# Reading the interface between a minibinder and YbcV

The starting design is an 88-residue minibinder with both helices and strands. Modelling finds no reliable way to seat it on its target, the uncharacterized Escherichia coli protein YbcV. Every structure and outcome here is predicted, and none comes from a binding measurement.

Target sequence: MAQVAIFKEIFDQVRKDLNCELFYSELKRHNVSHYIYYLATDNIHIVLENDNTVLIKGLKKVVNVKFSRNTHLIETSYDRLKSREITFQQYRENLAKAGVFRWITNIHEHKRYYYTFDNSLLFTESIQNTTQIFPR

Starting binder sequence: MSLVEKAKEKLENGQQFVFEEDGTLFYLVRRENSLRVAVPEPGPLNNKLYKVPFKDLEELKEIVEDLIETVEEEGVEEALKKLEEASQ

Predicted starting complex, target first:
């Protein structure tokens, strides 16, 4: 419970400040190796360096994930999210239509990997030292 | 509605159904002739994937009911064993 609250606060703070570098440094300080975002449920599994896990239950409506491999839709939606042409909810919906089941953010690599339901890699994002909309 | 009835309704309509027990997420998706189940694993990067065949919607509903009741009554580990045995 206390650990869940700590991570909820870290995720909430980055949304208020839009400071991705502070967000990742806080996750590193709390020994986070990577986290897994599930598009259907908005759930987050945080995986620590010692392989212990923390589940943060999502608050957004469930979306259907298609059996698809539409990398073009992923790439265009990513660009539109960065340019703020679409909301995060619209991004979630587009990625679900495109076949993205989950993404995995590797904290040390500064990379995010996007996977289908059957674990095929669809897209890799390099997370730069810029303000990014975070998925909460 | 019960968890079983919600699952049956969603899957009949071609929608996915998701539920959780003891921190284990079960993602259920109907394909034409099989129930597909994904169980995410937080350690490894891979989901556990199961493909359970069925002949018609009545059999699908029976499979879904048995799975959810097993999770609720016997726990996640027994449900995963049954999925492994039923999967192709």
């Amino acid at each position: 419970m206390a650990q869940v609250a700590i991570f909820k606060e870290i995720f909430d703070q980055v949304r208020k400040d839009l400071n991705c570098e502070l967000f990742y440094s806080e996750l590193k300080r709390h020994n986070v190796s990577h986290y897994i975002y599930y598009l259907a449920t908005d759930n987050i599994h945080i995986v620590l360096e010692n392989d212990n896990t923390v589940l943060i239950k999502g608050l957004k409506k469930v979306v259907n994930v298609k059996f698809s491999r539409n990398t073009h839709l992923i790439e265009t939606s990513y660009d539109r999210l960065k340019s703020r042409e679409i909301t995060f909810q619209q991004y979630r919906e587009n990625l679900a239509k495109a076949g993205v089941f989950r993404w995995i953010t590797n904290i040390h690599e500064h990379k995010r990997y996007y996977y289908t339901f059957d674990n095929s890699l669809l897209f890799t994002e390099s997370i730069q030292n810029t303000t990014q909309i975070f998925p909460r | 509605m019960s968890l079983v009835e919600k699952a049956k309704e969603k899957l009949e309509n071609g929608q996915q159904f998701v539920f959780e027990e003891d921190g284990t997420l079960f993602y259920l998706v109907r394909r034409e002739n099989s129930l597909r189940v994904a169980v995410p694993e937080p350690g490894p990067l891979n989901n556990k994937l199961y493909k359970v065949p069925f002949k018609d919607l009545e059999e699908l509903k029976e499979i879904v009911e048995d799975l959810i009741e097993t999770v609720e009554e016997e726990g996640v580990e027994e449900a995963l064993k049954k999925l492994e045995e039923a999967s192709q």

Each variant is made from the current lead, the best design so far, and compared with it. All mutations are in the binder.

## 1. R31K and N47T

What happens when Arg31 in strand 2 becomes lysine and Asn47 in strand 4 becomes threonine?

Result: Predicted binding is essentially unchanged. Position 31 stays positive, and position 47 stays small and polar. Neither design settles into a dependable pose, so their contacts cannot be compared. The starting design remains the current lead.

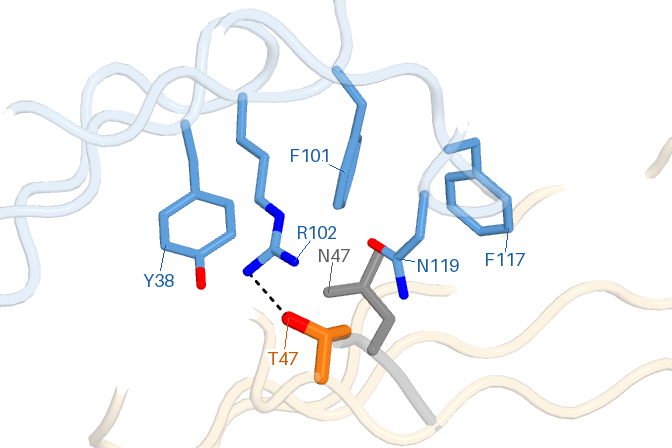
N47T is shown with the old side chain in gray, the new one in orange, and target residues Tyr38, Phe101, Arg102, Phe117 and Asn119 in blue. Here and below, any dashes link polar atoms that lie close in one sampled model; only those that persist from model to model count as bonds in the text.

## 2. Y27S and A38H

How does the binder fare with serine replacing Tyr27 in strand 2 and histidine replacing Ala38 in strand 3?

Result: It underperforms in silico, and both mutations are dropped. One removes an aromatic ring, while the other puts a polar ring in place of a methyl group. Placement on the target is still uncertain, and neither mutation can be blamed alone.

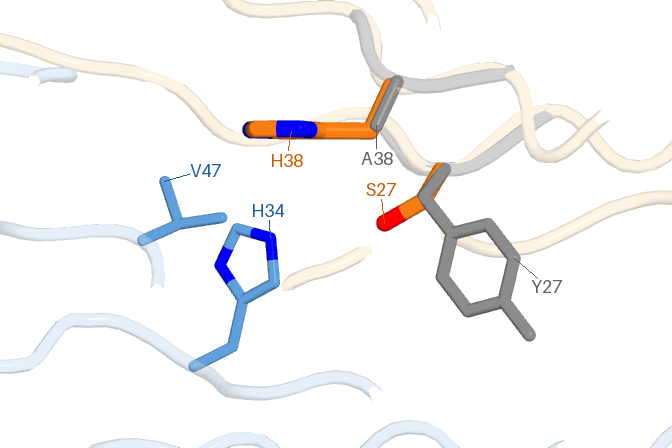
Y27S and A38H appear with target His34 and Val47, the old binder overlaid on the new pose.

## 3. A7G

Does it matter if Ala7 in helix 1 becomes glycine?

Result: The mutation is predicted to be harmless, but it offers no gain and is not kept. Glycine generally suits helices less well than alanine, yet no clear cost appears here. Neither design has a well-defined pose.

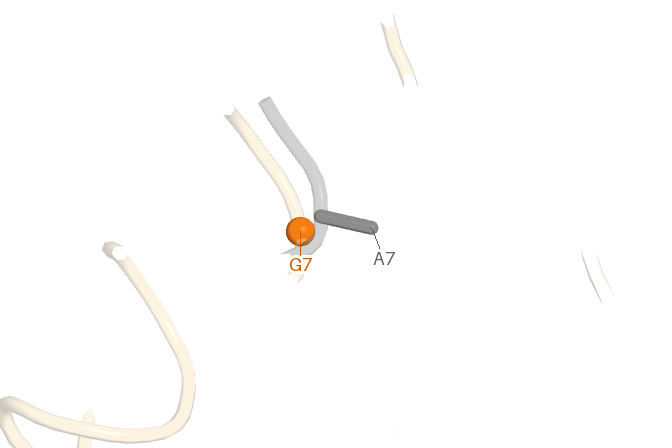
A7G is shown with no target residue near enough to draw.

## 4. E20T and R31K

What follows from pairing threonine for Glu20 in strand 1 with lysine for Arg31?

Result: Computed binding stays about level. The variant sheds a negative charge and gains a branched residue suited to strands, but its position on the target remains unresolved. The pair is set aside.

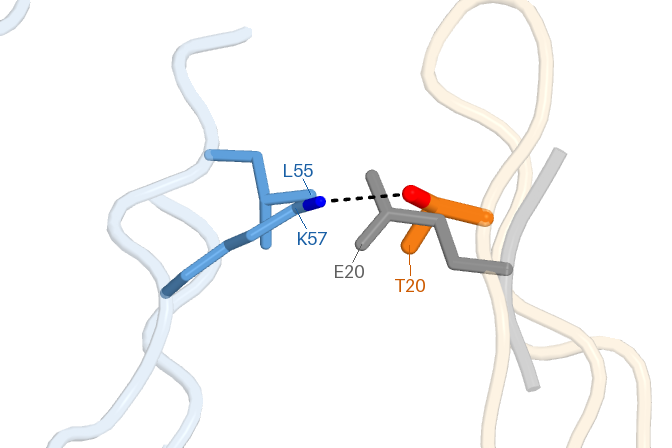
E20T is shown with target Leu55 and Lys57.

## 5. Y27V

What if Tyr27 alone changes, this time to valine?

Result: Computed binding goes down, so tyrosine stays. Valine is comfortable in strands, which suggests that the cost lies in losing tyrosine's ring or hydroxyl. Without a trustworthy pose, no particular contact can be held responsible.

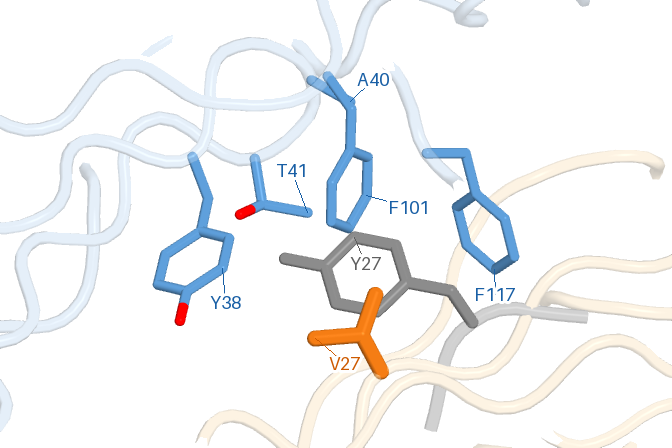
Y27V appears with target Tyr38, Ala40, Thr41, Phe101 and Phe117.

## 6. R31K

What does lysine in place of Arg31 do by itself?

Result: The modelled interface improves slightly, and this variant becomes the current lead. The binder now adopts a credible pose, with its Lys31 against target Phe67. Lysine's hydrocarbon stem can rest on an aromatic ring, but so can arginine's, so this contact does not establish a preference for lysine.

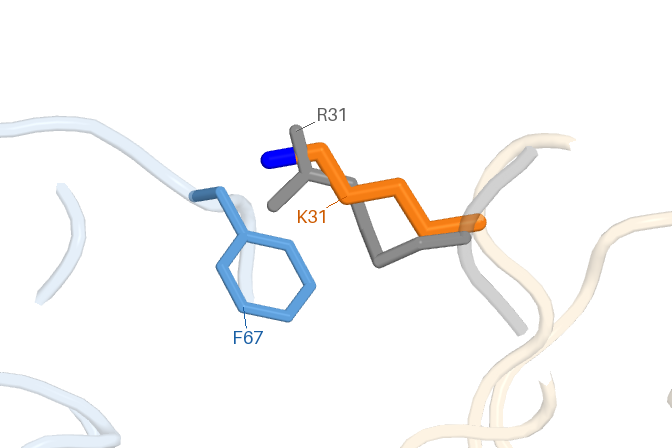
R31K is shown beside target Phe67.

## 7. Q16I and N47T

How does the design respond when the loop residue Gln16 becomes isoleucine and Asn47 becomes threonine?

Result: Predicted binding is greatly improved, and both mutations are carried forward. Binder position 16 keeps its backbone hydrogen bond to target Asn64, but trades a hydrogen bond to the backbone of target Val65 for packing against target Ala40 and Phe101. A branched hydrocarbon plausibly suits those nonpolar partners better than an amide does.

Binder position 47 switches from touching target Asn119 to hydrogen bonding with target Arg102. Elsewhere, binder Leu25 meets target Leu55, binder Pro40 meets target His45, and binder Tyr27 leaves target Ala40 and forms a hydrogen bond to target Asn43. This variant alone cannot divide the credit between its mutations.

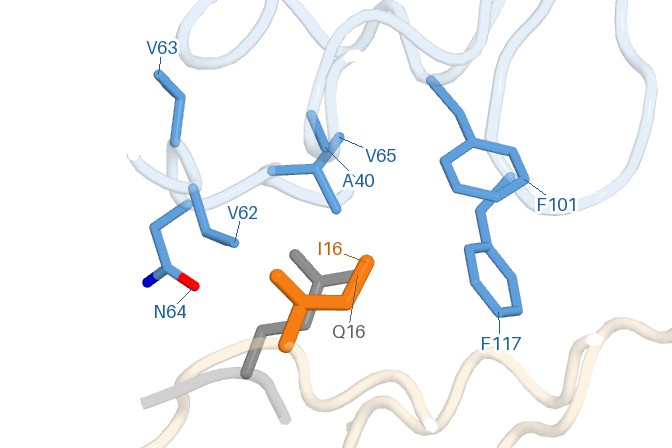
Q16I appears with target Ala40, Val62, Val63, Asn64, Val65, Phe101 and Phe117.

## 8. R30F

What is the effect of phenylalanine in place of Arg30 in strand 2?

Result: The modelled interface deteriorates, and arginine is retained. Either side chain only grazes target Phe67, so the new ring finds little to cover. Meanwhile, binder Ile16 loses target Phe101 and binder Pro40 loses target His45, suggesting an indirect disturbance of the fit.

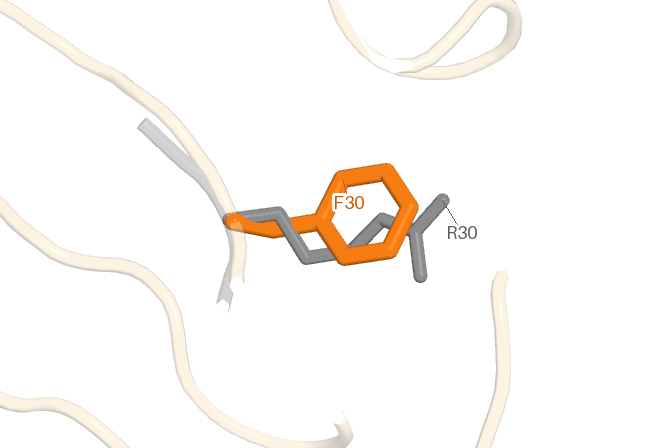
R30F is shown without target residues, as none lies close enough to draw.

## 9. K31R and T47N

What happens when Lys31 and Thr47 return to the original arginine and asparagine?

Result: Computed binding goes up, making this the current lead. The contacts do not explain why: binder position 31 still rests on target Phe67, and binder position 47 still hydrogen bonds to target Arg102. However, Q16I is now the only difference from the starting design, so it accounts for the net gain so far.

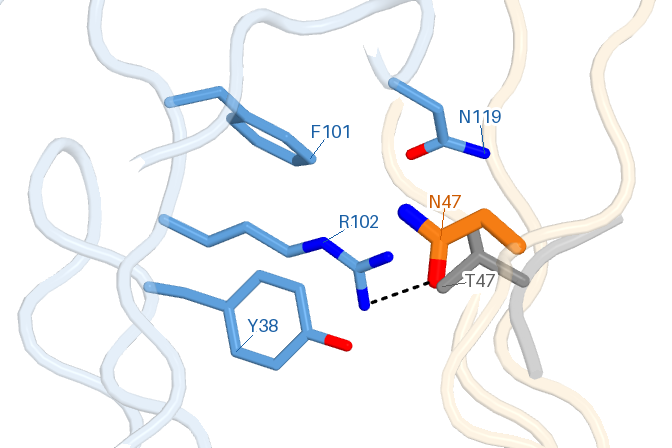
T47N is shown with target Tyr38, Phe101, Arg102 and Asn119.

## 10. P40F

How does phenylalanine compare with Pro40 in strand 3?

Result: It is predicted to be very harmful and is rejected. The proline sits against target His45, whereas the variant can no longer be placed reliably. The larger ring may not fit, or the binder may depend on the backbone shape that proline imposes.

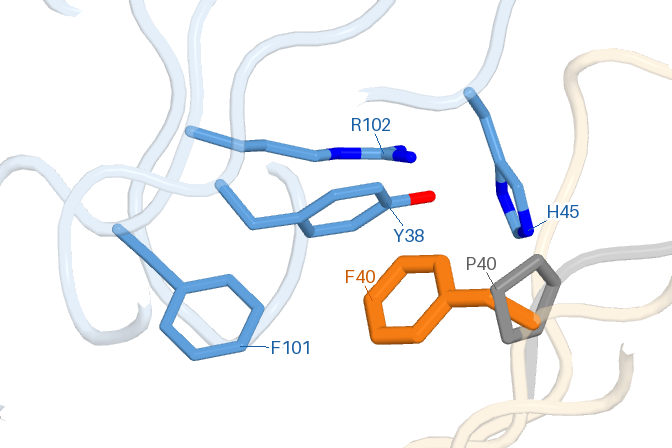
P40F appears with target Tyr38, His45, Phe101 and Arg102.

## 11. I16V and R31V

What comes of replacing both Ile16 and Arg31 with valine?

Result: Computed binding goes down sharply, and neither mutation is kept. In the current lead, Ile16 lies against target Ala40, Thr41 and Phe101. Valine, one carbon smaller, makes only a backbone hydrogen bond to target Asn64. Binder position 31 still reaches target Phe67.

Other contacts rearrange too: binder Tyr27 moves its hydrogen bond from target Asn43 to Thr41, and binder Leu25 and Arg36 lose target Leu55 and Phe117, respectively. Lost packing at position 16 is a plausible cause, although the mutations are not tested separately.

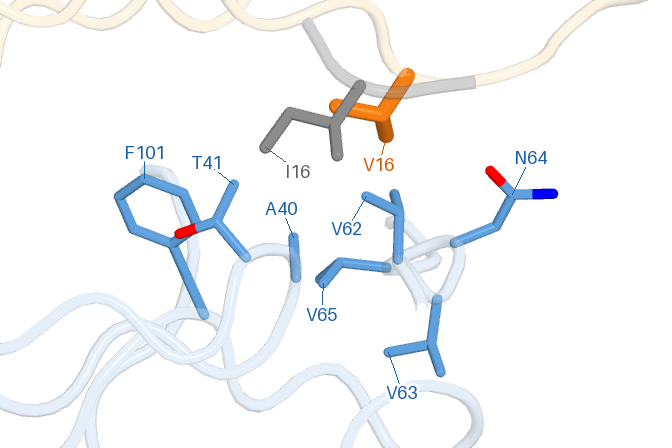
I16V is shown among target residues including Ala40, Thr41, Asn64 and Phe101.

## 12. R31W

What does the large ring system of tryptophan do in place of Arg31?

Result: Predicted binding is about the same, so the current lead stands. Both residues lean on target Phe67. Binder Pro44 gains target His34, binder Leu45 exchanges target Ile104 for Tyr115, and binder Glu20 loses its salt bridge to target Lys57. These shifts may cancel out, and a positive charge at position 31 appears dispensable.

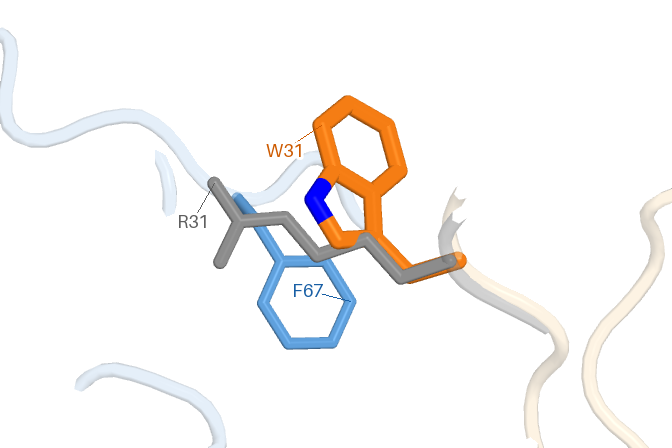
R31W appears next to target Phe67.

## 13. Q15Y

What if the loop residue Gln15 becomes tyrosine?

Result: The variant underperforms badly in silico and is discarded. Tyrosine makes fuller contact with target Asn64, which glutamine only brushes, and new contacts form with target His34 and Thr53. Yet binder Leu45 and Leu49 lose target Ile104 and Asn119, respectively. A closer local fit may come at the expense of more valuable packing elsewhere.

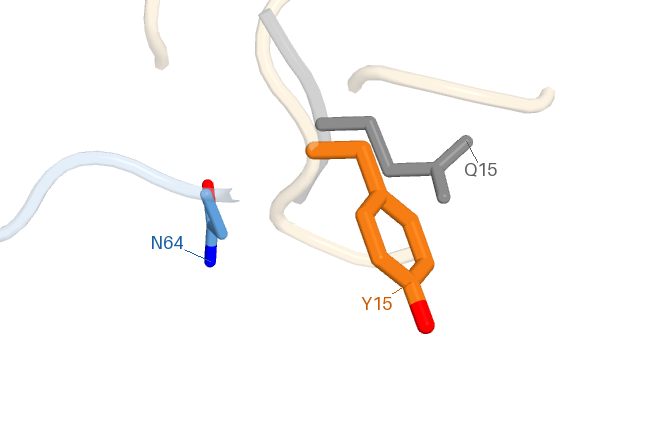
Q15Y is shown beside target Asn64.

## 14. Y27N and N46E

How does the design fare with asparagine for Tyr27 and glutamate for the loop residue Asn46?

Result: Predicted binding is reduced, and the pair is dropped. Binder Tyr27 touches target Tyr38, Thr41 and Phe101 and hydrogen bonds to target Asn43; asparagine retains only the Phe101 contact. Binder Glu46 settles against target Asn119, where its predecessor only skims that residue and target Arg102. Among other shifts, binder Arg36, Ala38 and Leu49 each lose a partner. The missing ring is a likely cost, though the added charge may also contribute.

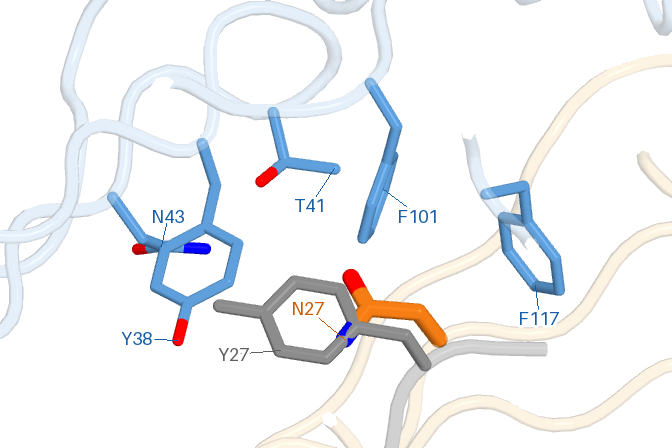
Y27N appears with target Tyr38, Thr41, Asn43, Phe101 and Phe117.

## 15. I16G

What is the effect of glycine in place of Ile16?

Result: The modelled interface deteriorates severely, so isoleucine stays. Glycine has no side chain to lay against target Ala40, Thr41 and Phe101, and it may also loosen the loop. The binder no longer has a dependable pose, which supports the idea that Ile16 anchors it.

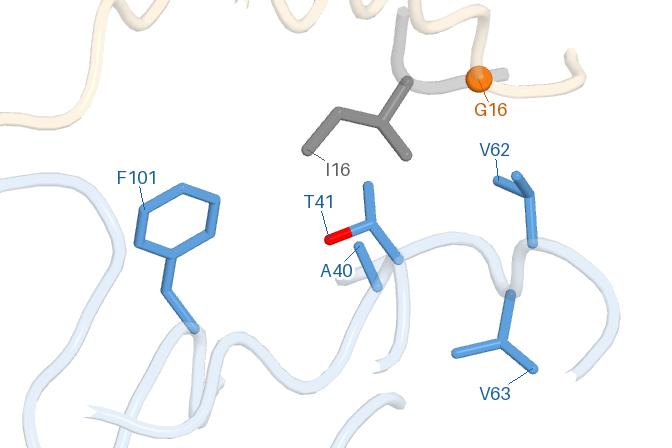
I16G is shown with target Ala40, Thr41, Val62, Val63 and Phe101.

## 16. Y27M and L45E

What follows when Tyr27 becomes methionine and the loop residue Leu45 becomes glutamate?

Result: Predicted binding is greatly reduced, and neither mutation survives. Methionine still reaches target Tyr38 and Phe101, but gives up target Thr41 and the hydrogen bond to target Asn43. Binder Leu45 rests on target His34 and Ile104 and makes a backbone hydrogen bond to target Arg102, whereas glutamate finds no lasting partner. A charge probably suits that partly nonpolar spot poorly, but either mutation could drive the loss.

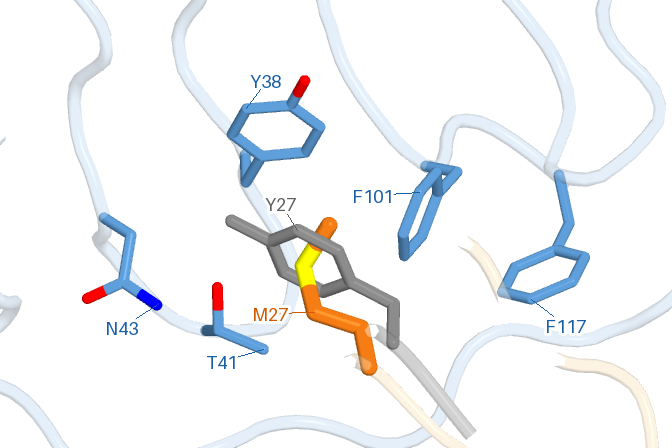
Y27M appears with target Tyr38, Thr41, Asn43, Phe101 and Phe117.

## 17. L25F

How does phenylalanine compare with Leu25 in strand 2?

Result: The variant outperforms the current lead in silico and replaces it. Leucine touches only target Leu55, while phenylalanine also reaches target Asn43 and Lys57. Nearby, binder Tyr27 gains packing against target Ala40 and Phe117 and shifts its hydrogen bond from target Asn43 to Thr41. The broader ring seems to fill available space while keeping the position hydrophobic.

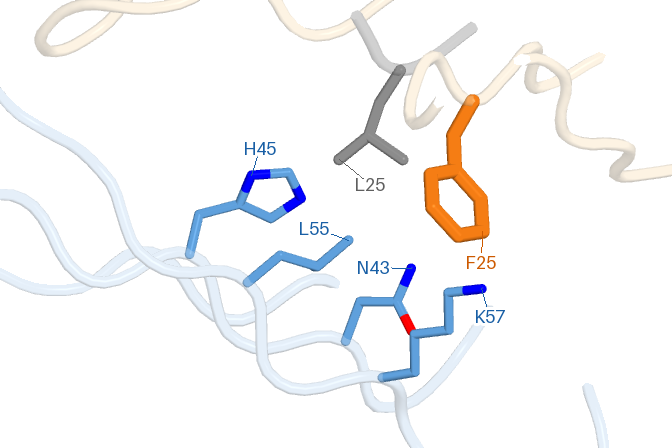
L25F is shown with target Asn43, His45, Leu55 and Lys57.

## What YbcV wants from a binder

The best design overall is variant 17, which carries Q16I and L25F. Its predicted binding is greatly improved over the start, and its interface is modelled with confidence.

Final binder sequence: MSLVEKAKEKLENGQIFVFEEDGTFFYLVRRENSLRVAVPEPGPLNNKLYKVPFKDLEELKEIVEDLIETVEEEGVEEALKKLEEASQ

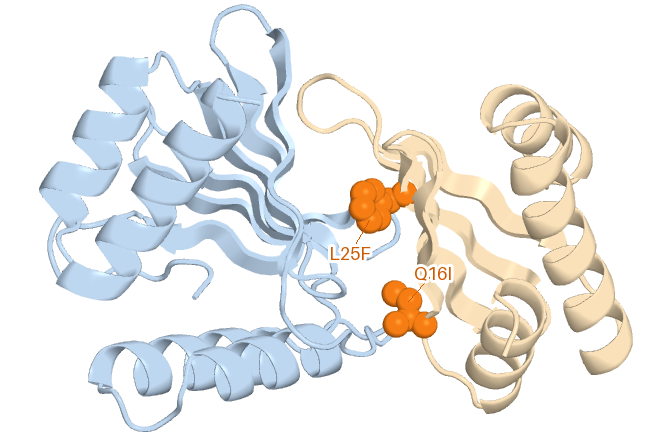
The final complex has the target in pale blue and the binder in pale orange, with the Q16I and L25F side chains as orange spheres.

The predictions favor hydrophobic and aromatic side chains laid across the target's strands and adjoining loops. Isoleucine is the best residue tried at binder position 16. It meets target Ala40 and Phe101 in earlier leads, although the final model has it packing and backbone hydrogen bonding with target Asn64, so its exact role is uncertain. At binder position 25, phenylalanine is favored over leucine for covering target Asn43, Leu55 and Lys57. At position 27, tyrosine combines packing against target Tyr38, Phe101 and Phe117 with a hydrogen bond, and every variant that replaces it underperforms in silico.

Around this center, the models support keeping the compact binder Pro40 against target Tyr38 and His45, and the nonpolar binder Leu45 against target Ile104. Binder Val29, Arg36 and Ala38 together cover target Phe67, Phe101 and Phe117, while binder Glu20 forms a salt bridge with target Lys57. Binder position 31 is permissive, accepting arginine, lysine or tryptophan against target Phe67.

The predictions argue against shrinking binder positions 16 or 27 and, less certainly, against a negative charge at 45. They also disfavor adding aromatic rings indiscriminately: one is predicted to be helpful at position 25, but those tried at 15, 30 and 40 are predicted to be harmful.